User: The target is barstar, the RNase (barnase) inhibitor, from Crossiella.

Target sequence: MTPVEHVVDGSTLRTGRAALAAFAEALSFPDYFGGNLDALYDCLTDLSWLPAVEHHVHWTHAEVLRRNDPDAFAGISEVLADAVAANPLLTVRVTA

Starting nanobody, numbered sequentially along the chain: EVQLVESGGGLVQAGGSLRLSCVASGITISNDIMAWYRQPPGNERDWVATIYKDRTKYADSVKGRFTVSRDNAKNTLYLQMNSLEPEDTATYYCWDQNELIWGQGTLVTVSS

In silico complex, binder last:
Amino acid sequence: MTPVEHVVDGSTLRTGRAALAAFAEALSFPDYFGGNLDALYDCLTDLSWLPAVEHHVHWTHAEVLRRNDPDAFAGISEVLADAVAANPLLTVRVTA
Amino acid sequence: EVQLVESGGGLVQAGGSLRLSCVASGITISNDIMAWYRQPPGNERDWVATIYKDRTKYADSVKGRFTVSRDNAKNTLYLQMNSLEPEDTATYYCWDQNELIWGQGTLVTVSS
């Protein structure tokens, strides 16, 4: 099965709200996505609206959020790590 | 100044073992999301393993052969590599996701 690649382009993501919206767009989150960290975790550990294959997510330019909204960066990073541990089909790479 | 310094790379025969170290300075890594990546010659960096708290995850290509661990007292991340194959030849990099920094890398060459 061919993994699906998803890119979250962080180059303009300066707030937690913007970053959460970018994840929702990149992974086609359902309309019920609440735009918060709990909702992010729930969606990342579900992914049932996507093909049942590996999903590789690459968050680029993540330093933009880290500089502009460090609390959001830390919270999103923790959710990503927890979701990857809970979902065997999900892999996340974060780069500056 | 935050730095990550890898060591332990070298030349090893297929089937052999190596332990890589990544010593952190300027930060305490005990609660950070830490990872190992590798860059085979002429290729992009590939994810190898991640550790966060007591949780680890591995790329399929290294599962059962590689083990990531952390010694908080020494502020050091480790990668134990067993049953090495020529395809494991790469420069191995330590990555701290919280700080978004790379180490300088340590070269591992696995000869057949």
């Amino acid at each position: 099965m061919t993994p699906v690649e998803h890119v979250v382009d962080g180059s303009t993501l300066r707030t937690g709200r913007a970053a959460l919206a970018a994840f929702a767009e990149a992974l086609s989150f359902p309309d019920y996505f609440g735009g918060n960290l709990d909702a992010l975790y729930d969606c990342l550990t579900d992914l049932s609206w996507l093909p049942a294959v590996e999903h590789h997510v690459h968050w680029t330019h993540a330093e933009v959020l880290r500089r502009n909204d460090p609390d959001a960066f830390a919270g999103i990073s923790e959710v990503l790590a927890d979701a990857v541990a809970a979902n065997p089909l999900l892999t996340v790479r974060v780069t500056a | 100044e935050v730095q990550l310094v890898e060591s332990g790379g070298g030349l090893v025969q297929a089937g052999g073992s190596l332990r890589l170290s990544c010593v952190a300075s300027g930060i305490t890594i005990s609660n950070d999301i830490m990872a190992w990546y590798r860059q085979p010659p002429g290729n992009e960096r590939d994810w190898v393993a991640t550790i966060y708290k007591d949780r680890t995850k591995y790329a399929d290509s290294v599962k059962g052969r590689f083990t990531v661990s952390r010694d908080n007292a020494k502020n050091t991340l480790y990668l134990q590599m067993n049953s090495l194959e020529p395809e494991d030849t790469a420069t191995y990099y330590c990555w701290d996701q919280n700080e978004l920094i790379w180490g300088q890398g340590t070269l591992v060459t696995v000869s057949s």

Advisor: All structures and binding outcomes here are a model's predictions, and none has been measured.

User: What does L100F do in the binder's CDR3?

Advisor: Predicted binding is weaker with L100F. The original leucine nestles against target residues A62, E63, R66 and F73, while the mutant cannot be placed with confidence. Phenylalanine is also hydrophobic, so the trouble is probably the size and rigidity of its ring.

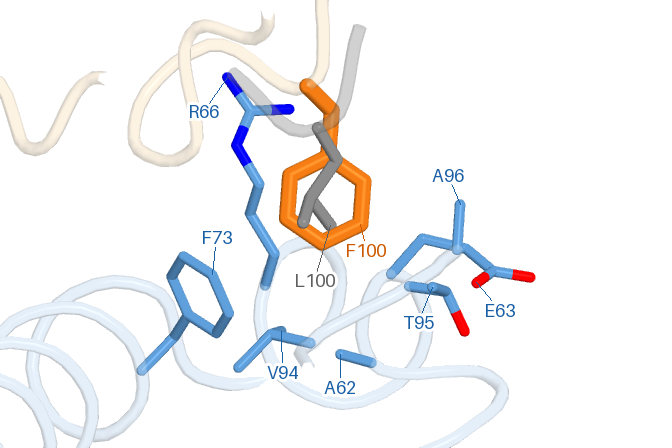
L100F near target A62, E63, R66 and F73, with the old side chain gray, the new one orange and target residues blue. Throughout, dashed lines are the polar contacts of just the one model drawn; the text follows the consensus of the predictions, so the two can differ.

User: And L100R at the same position?

Advisor: L100R is a poorer predicted binder than the starting design, and no reliable binding mode emerges. Arginine might pair with the target's E63, but it would also bring a positive charge near R66, in a spot that seems to suit a compact, nonpolar group.

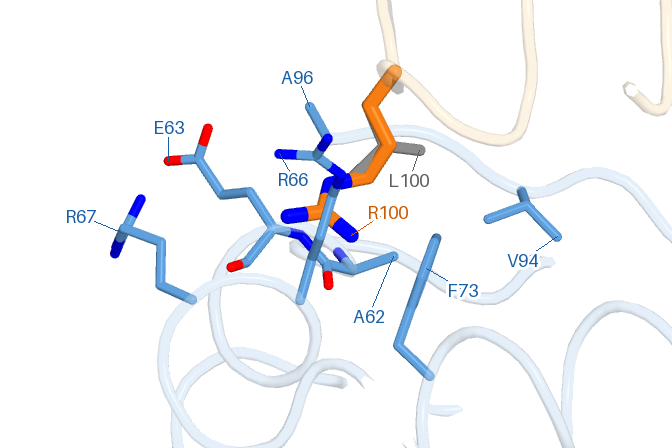
L100R laid onto the earlier design's pose, beside target A62, E63, R66 and F73.

User: How does Y52S in CDR2 fare?

Advisor: Predicted affinity falls with Y52S. Tyrosine hydrogen-bonds to the target's E78 and rests on A81, and with serine the binder's placement becomes uncertain. Serine keeps a hydroxyl but likely lacks the reach and surface to cover this helix.

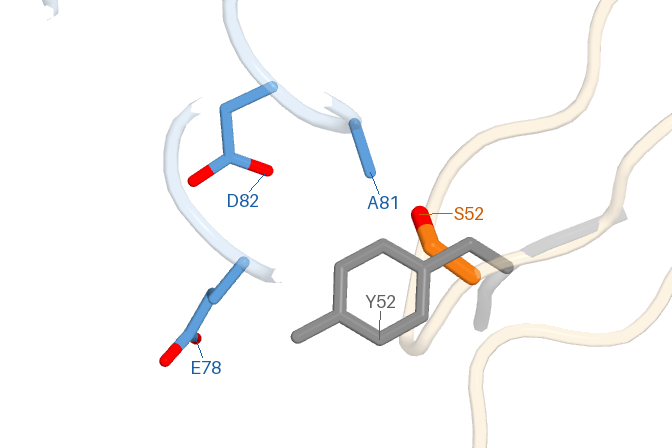
Y52S with target E78, A81 and D82.

User: What about R55S, also in CDR2?

Advisor: R55S makes predicted binding stronger. Serine gives up arginine's salt bridge to target D82 but still touches A85. Elsewhere in the binder, Y52 gains a hydrogen bond to D82, K57 gains one to the backbone of target P88, and W95 settles against target V94, though I33 leaves target S77. The smaller side chain may let its neighbours seat better. This mutant becomes the template, the design on which further swaps are made.

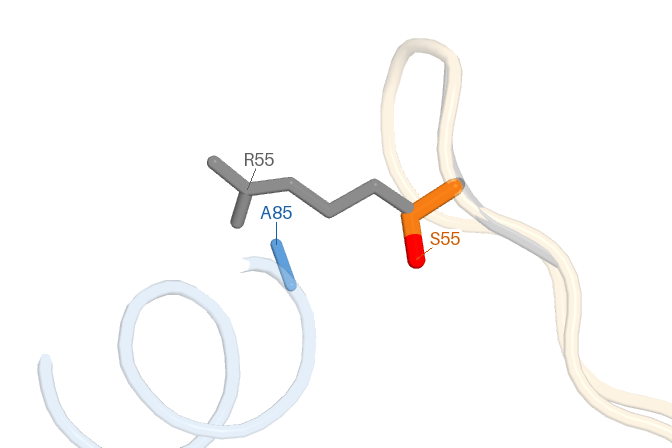
R55S beside target A85, with the old binder laid onto the new pose.

User: What happens with Y52V on that template?

Advisor: Y52V leaves predicted affinity about the same. Valine loses the hydrogen bond to target D82 but lies against A81, V84 and A85, and the binder's K53 forms a salt bridge with D82. Such gains may offset the losses, which include contacts from binder K57 to target V84 and N87. The template keeps Y52.

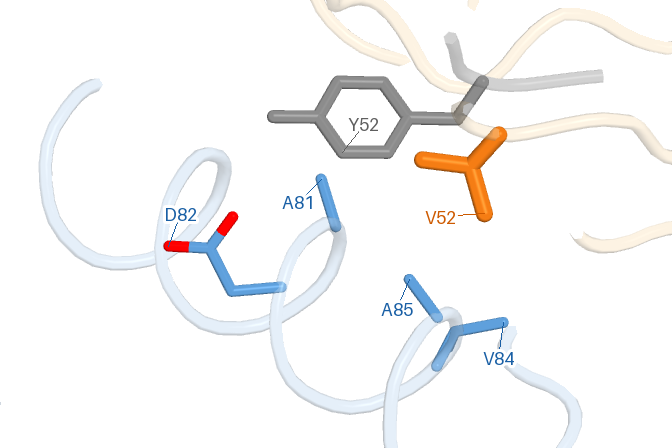
Y52V with target A81, D82, V84 and A85.

User: And E99L in CDR3?

Advisor: E99L gives a better predicted binder and joins R55S in the template. Glutamate forms a salt bridge with the target's R66, which leucine only grazes, and the binder's W95 loses its packing against target V94. These contacts do not explain the improvement.

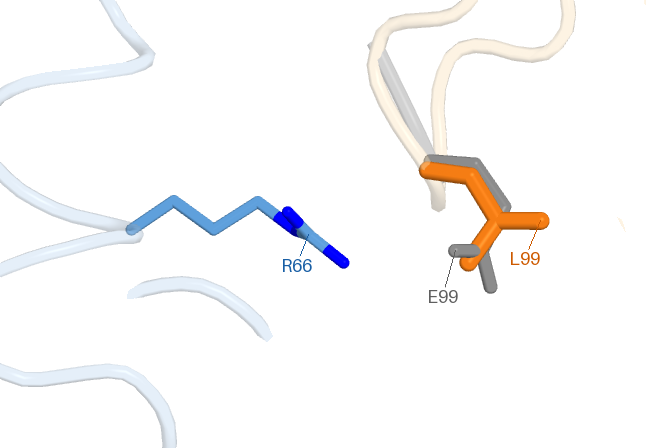
E99L beside target R66.

User: What does Y52K do?

Advisor: Predicted affinity falls sharply with Y52K. The template's tyrosine covers target A81 and D82 and hydrogen-bonds to D82, whereas the mutant has no dependable placement. Lysine could in principle pair with the aspartate, but a flexible, charged chain is probably a poor substitute for a ring lying on the helix.

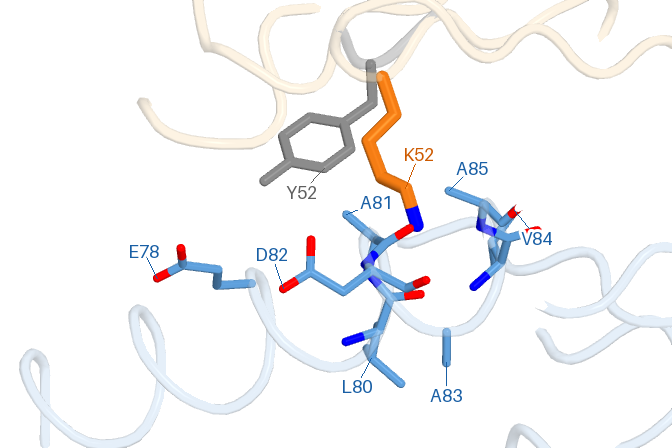
Y52K laid onto the earlier design's pose, near target E78, A81, D82 and A85.

User: How about I33V in CDR1?

Advisor: Predicted binding is much stronger with I33V. Isoleucine leans on the target's S77 and A81, while valine, one carbon smaller, just brushes A81. Binder Y52 now also reaches target A85, and binder K57 meets target T91. Trimming this side chain plausibly lets CDR2 fit more closely. The template is now I33V+R55S+E99L.

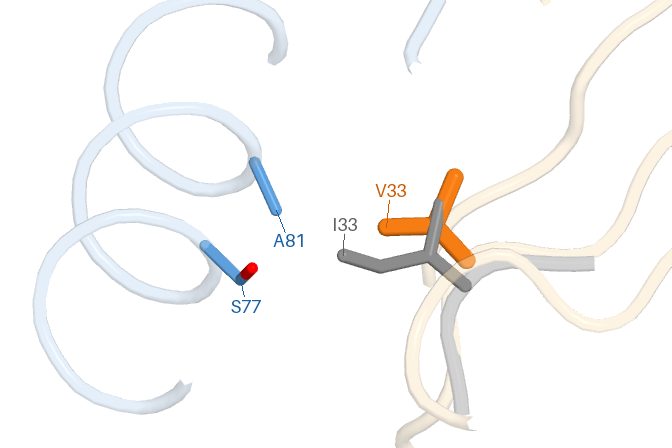
I33V with target S77 and A81.

User: What comes of Y52L?

Advisor: Y52L is a much poorer predicted binder. Tyrosine spans target A81, D82 and A85 and hydrogen-bonds to D82, but leucine retains only A81. The binder's framework residue Y37 also loses touch with target T95. Hydrophobic character alone appears insufficient at position 52.

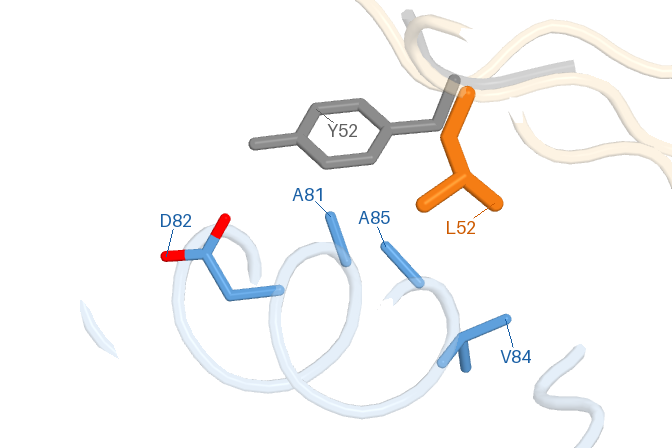
Y52L with target A81, D82, V84 and A85.

User: And Q97L in CDR3?

Advisor: Q97L makes predicted binding far weaker. Glutamine sits against the target's V94 and hydrogen-bonds to its backbone, and the mutant yields no trustworthy complex. Leucine is similar in size but has no amide, which suggests that this target strand needs a polar partner.

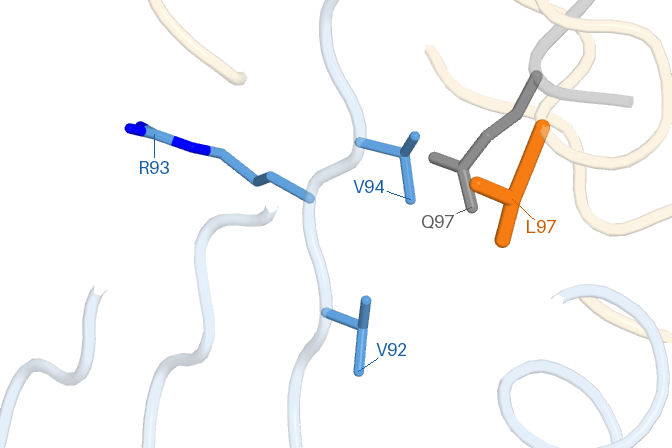
Q97L beside target V92, R93 and V94.

User: How does Y52I compare with the template?

Advisor: Predicted affinity falls steeply with Y52I. Isoleucine touches target A81 and V84 but loses tyrosine's hydrogen bond to D82 and its contact with A85. Binder K53 gains a salt bridge to D82 and binder L100 reaches target A96, apparently without compensating. The similar valine is neutral on an earlier template, so either the extra carbon or the changed background may matter.

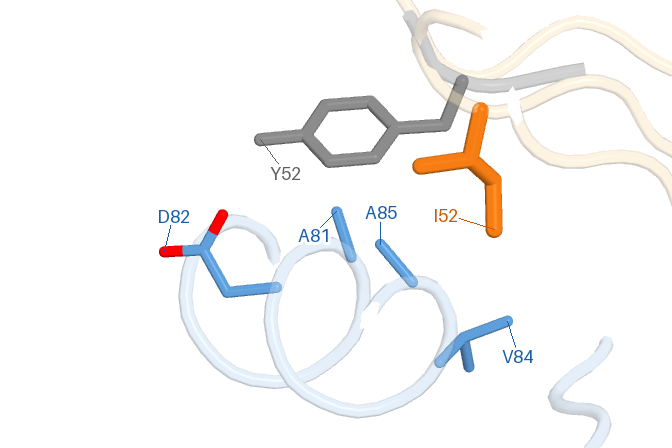
Y52I with target A81, D82, V84 and A85.

User: What about K57M in CDR2?

Advisor: With K57M, predicted binding is much weaker. Methionine preserves lysine's packing against target V84 and T91 but cannot donate its hydrogen bonds to the backbone of P88 and L90. Since the packing survives, the loss points to lysine's amino group as the important feature.

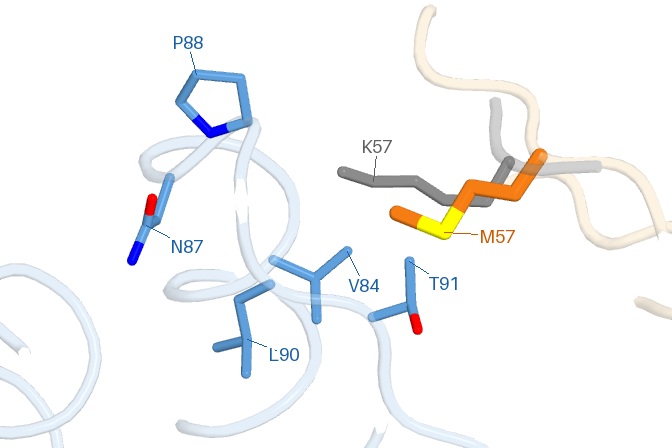
K57M among target V84, N87, P88, L90 and T91.

User: And S55L?

Advisor: S55L is a poorer predicted binder than the template. Serine touches only the target's A85, and leucine adds V84, so more contact brings no benefit here. Both leucine and arginine fare worse than serine, consistent with a preference for a small residue.

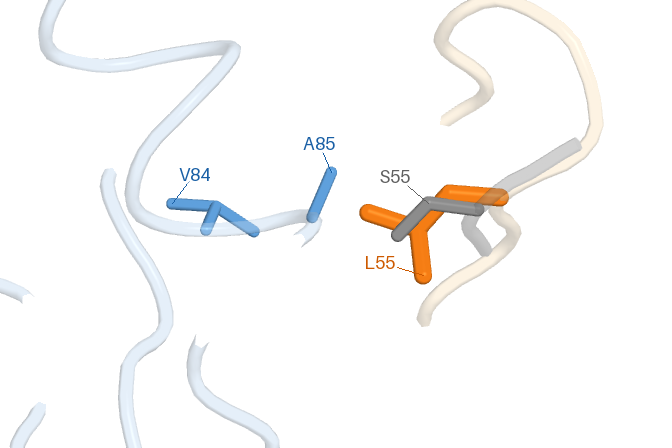
S55L with target V84 and A85.

User: What does L100D do?

Advisor: L100D brings a large fall in predicted affinity. Leucine's fit against target A62, E63, R66 and F73 gives way to an uncertain complex. Aspartate is short and costly to remove from water, and any attraction to R66 is probably outweighed by placing a negative charge beside E63 and the nonpolar F73.

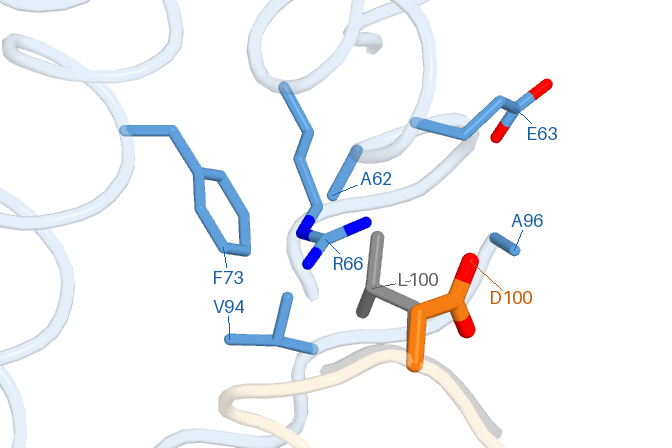
L100D laid onto the earlier design's pose, near target A62, E63, R66 and F73.

User: How does Y52H turn out?

Advisor: Predicted binding is weaker with Y52H. Histidine keeps tyrosine's contact with target A81 but not those with D82 and A85. Binder K57 also slips off target T91, while binder L100 picks up target A96. The drop is milder than with leucine or isoleucine, perhaps because a flat ring partly imitates tyrosine.

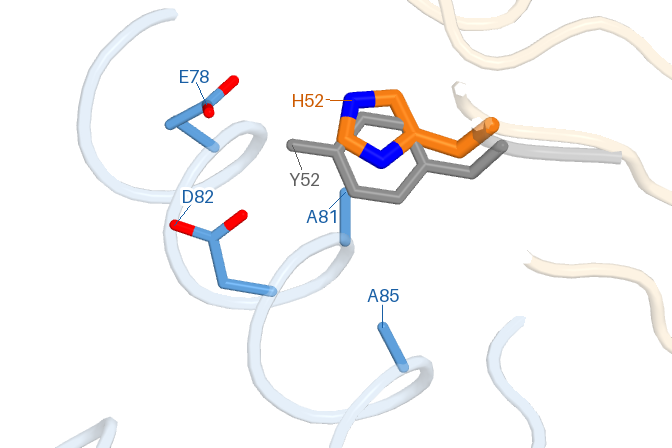
Y52H with target E78, A81, D82 and A85.

User: And Y52E?

Advisor: Y52E gives a far poorer predicted binder, with no convincing docked arrangement. The swap removes the ring that covers target A81 and A85 and replaces a hydrogen-bond donor to D82 with a carboxylate, which likely repels that aspartate.

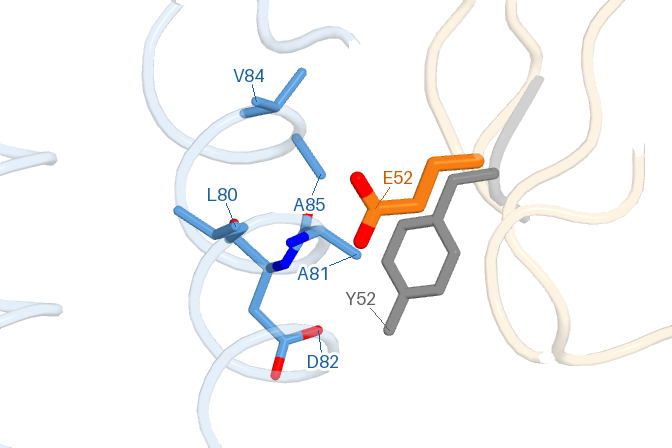
Y52E laid onto the earlier design's pose, near target A81, D82, V84 and A85.

User: What happens with Y52R?

Advisor: Predicted binding is far weaker with Y52R. The binder adopts a different pose, in which arginine holds no consistent contact in place of tyrosine's with target A81, D82 and A85. As with lysine, a charge complementary to D82 seems unable to replace the ring's fit.

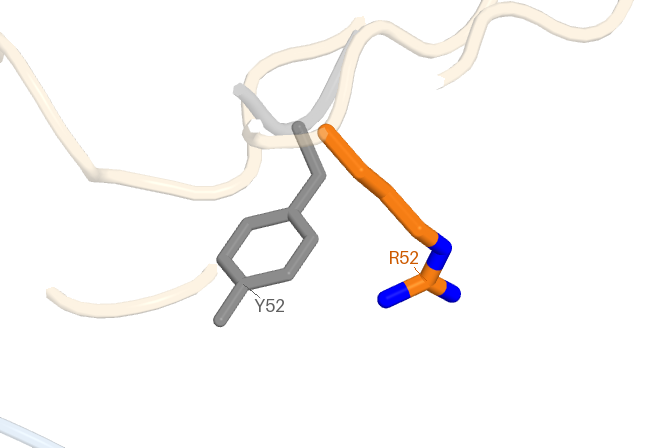
Y52R with the old binder laid onto the new pose and no target residue close enough to draw.

User: What about L99V?

Advisor: Predicted affinity is essentially unchanged by L99V. Both side chains only skim the target's R66, so there is probably little to gain or lose between them. The template keeps L99.

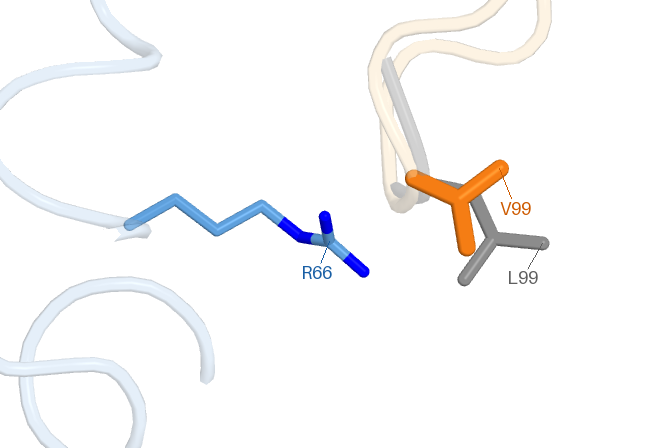
L99V beside target R66.

User: Which design is best overall?

Advisor: It is I33V+R55S+E99L, a much better predicted binder than the starting nanobody, with a confidently modelled interface.

Its sequence: EVQLVESGGGLVQAGGSLRLSCVASGITISNDVMAWYRQPPGNERDWVATIYKDSTKYADSVKGRFTVSRDNAKNTLYLQMNSLEPEDTATYYCWDQNLLIWGQGTLVTVSS

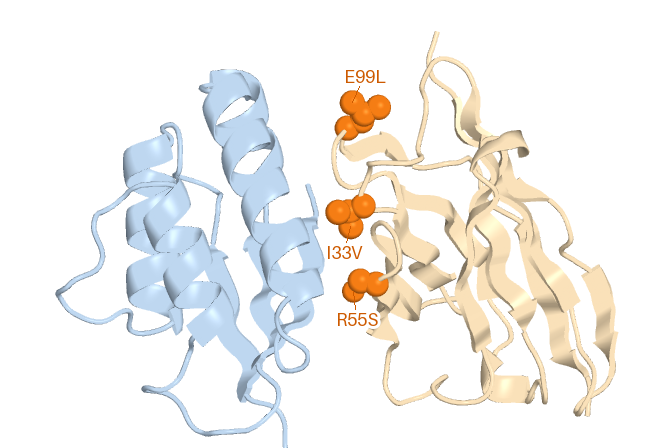
The whole final complex, with the target pale blue, the binder pale orange and the side chains of I33V+R55S+E99L as orange spheres.

User: What does this target want from a binder?

Advisor: In CDR2, the predictions favor tyrosine at 52, covering target A81 and A85 and hydrogen-bonding to D82, and lysine at 57, donating hydrogen bonds to the target backbone at P88 and L90. In CDR3, they favor leucine at 100 against target A62, E63, R66 and F73, and glutamine at 97 as a polar partner for the backbone of target V94.

The binder's W95 also bonds to that backbone. From the framework, Y37 meets target T95, W47 lies on target T91 and R93, and K63 pairs with target E54, though no swap tests these four positions.

Around these anchors, the predictions favor smaller side chains, valine at binder position 33 and serine at 55. Position 99 does about equally well with leucine or valine, and neither starting salt bridge, from 55 or 99, appears necessary.

The swaps to avoid in the binder are a charge or phenylalanine at 100, bulk at 55, and nonpolar replacements that remove the hydrogen bonds of 57 or 97. At 52, charged residues, serine, histidine, leucine and isoleucine all weaken predicted binding, and only valine, on an earlier template, matches tyrosine.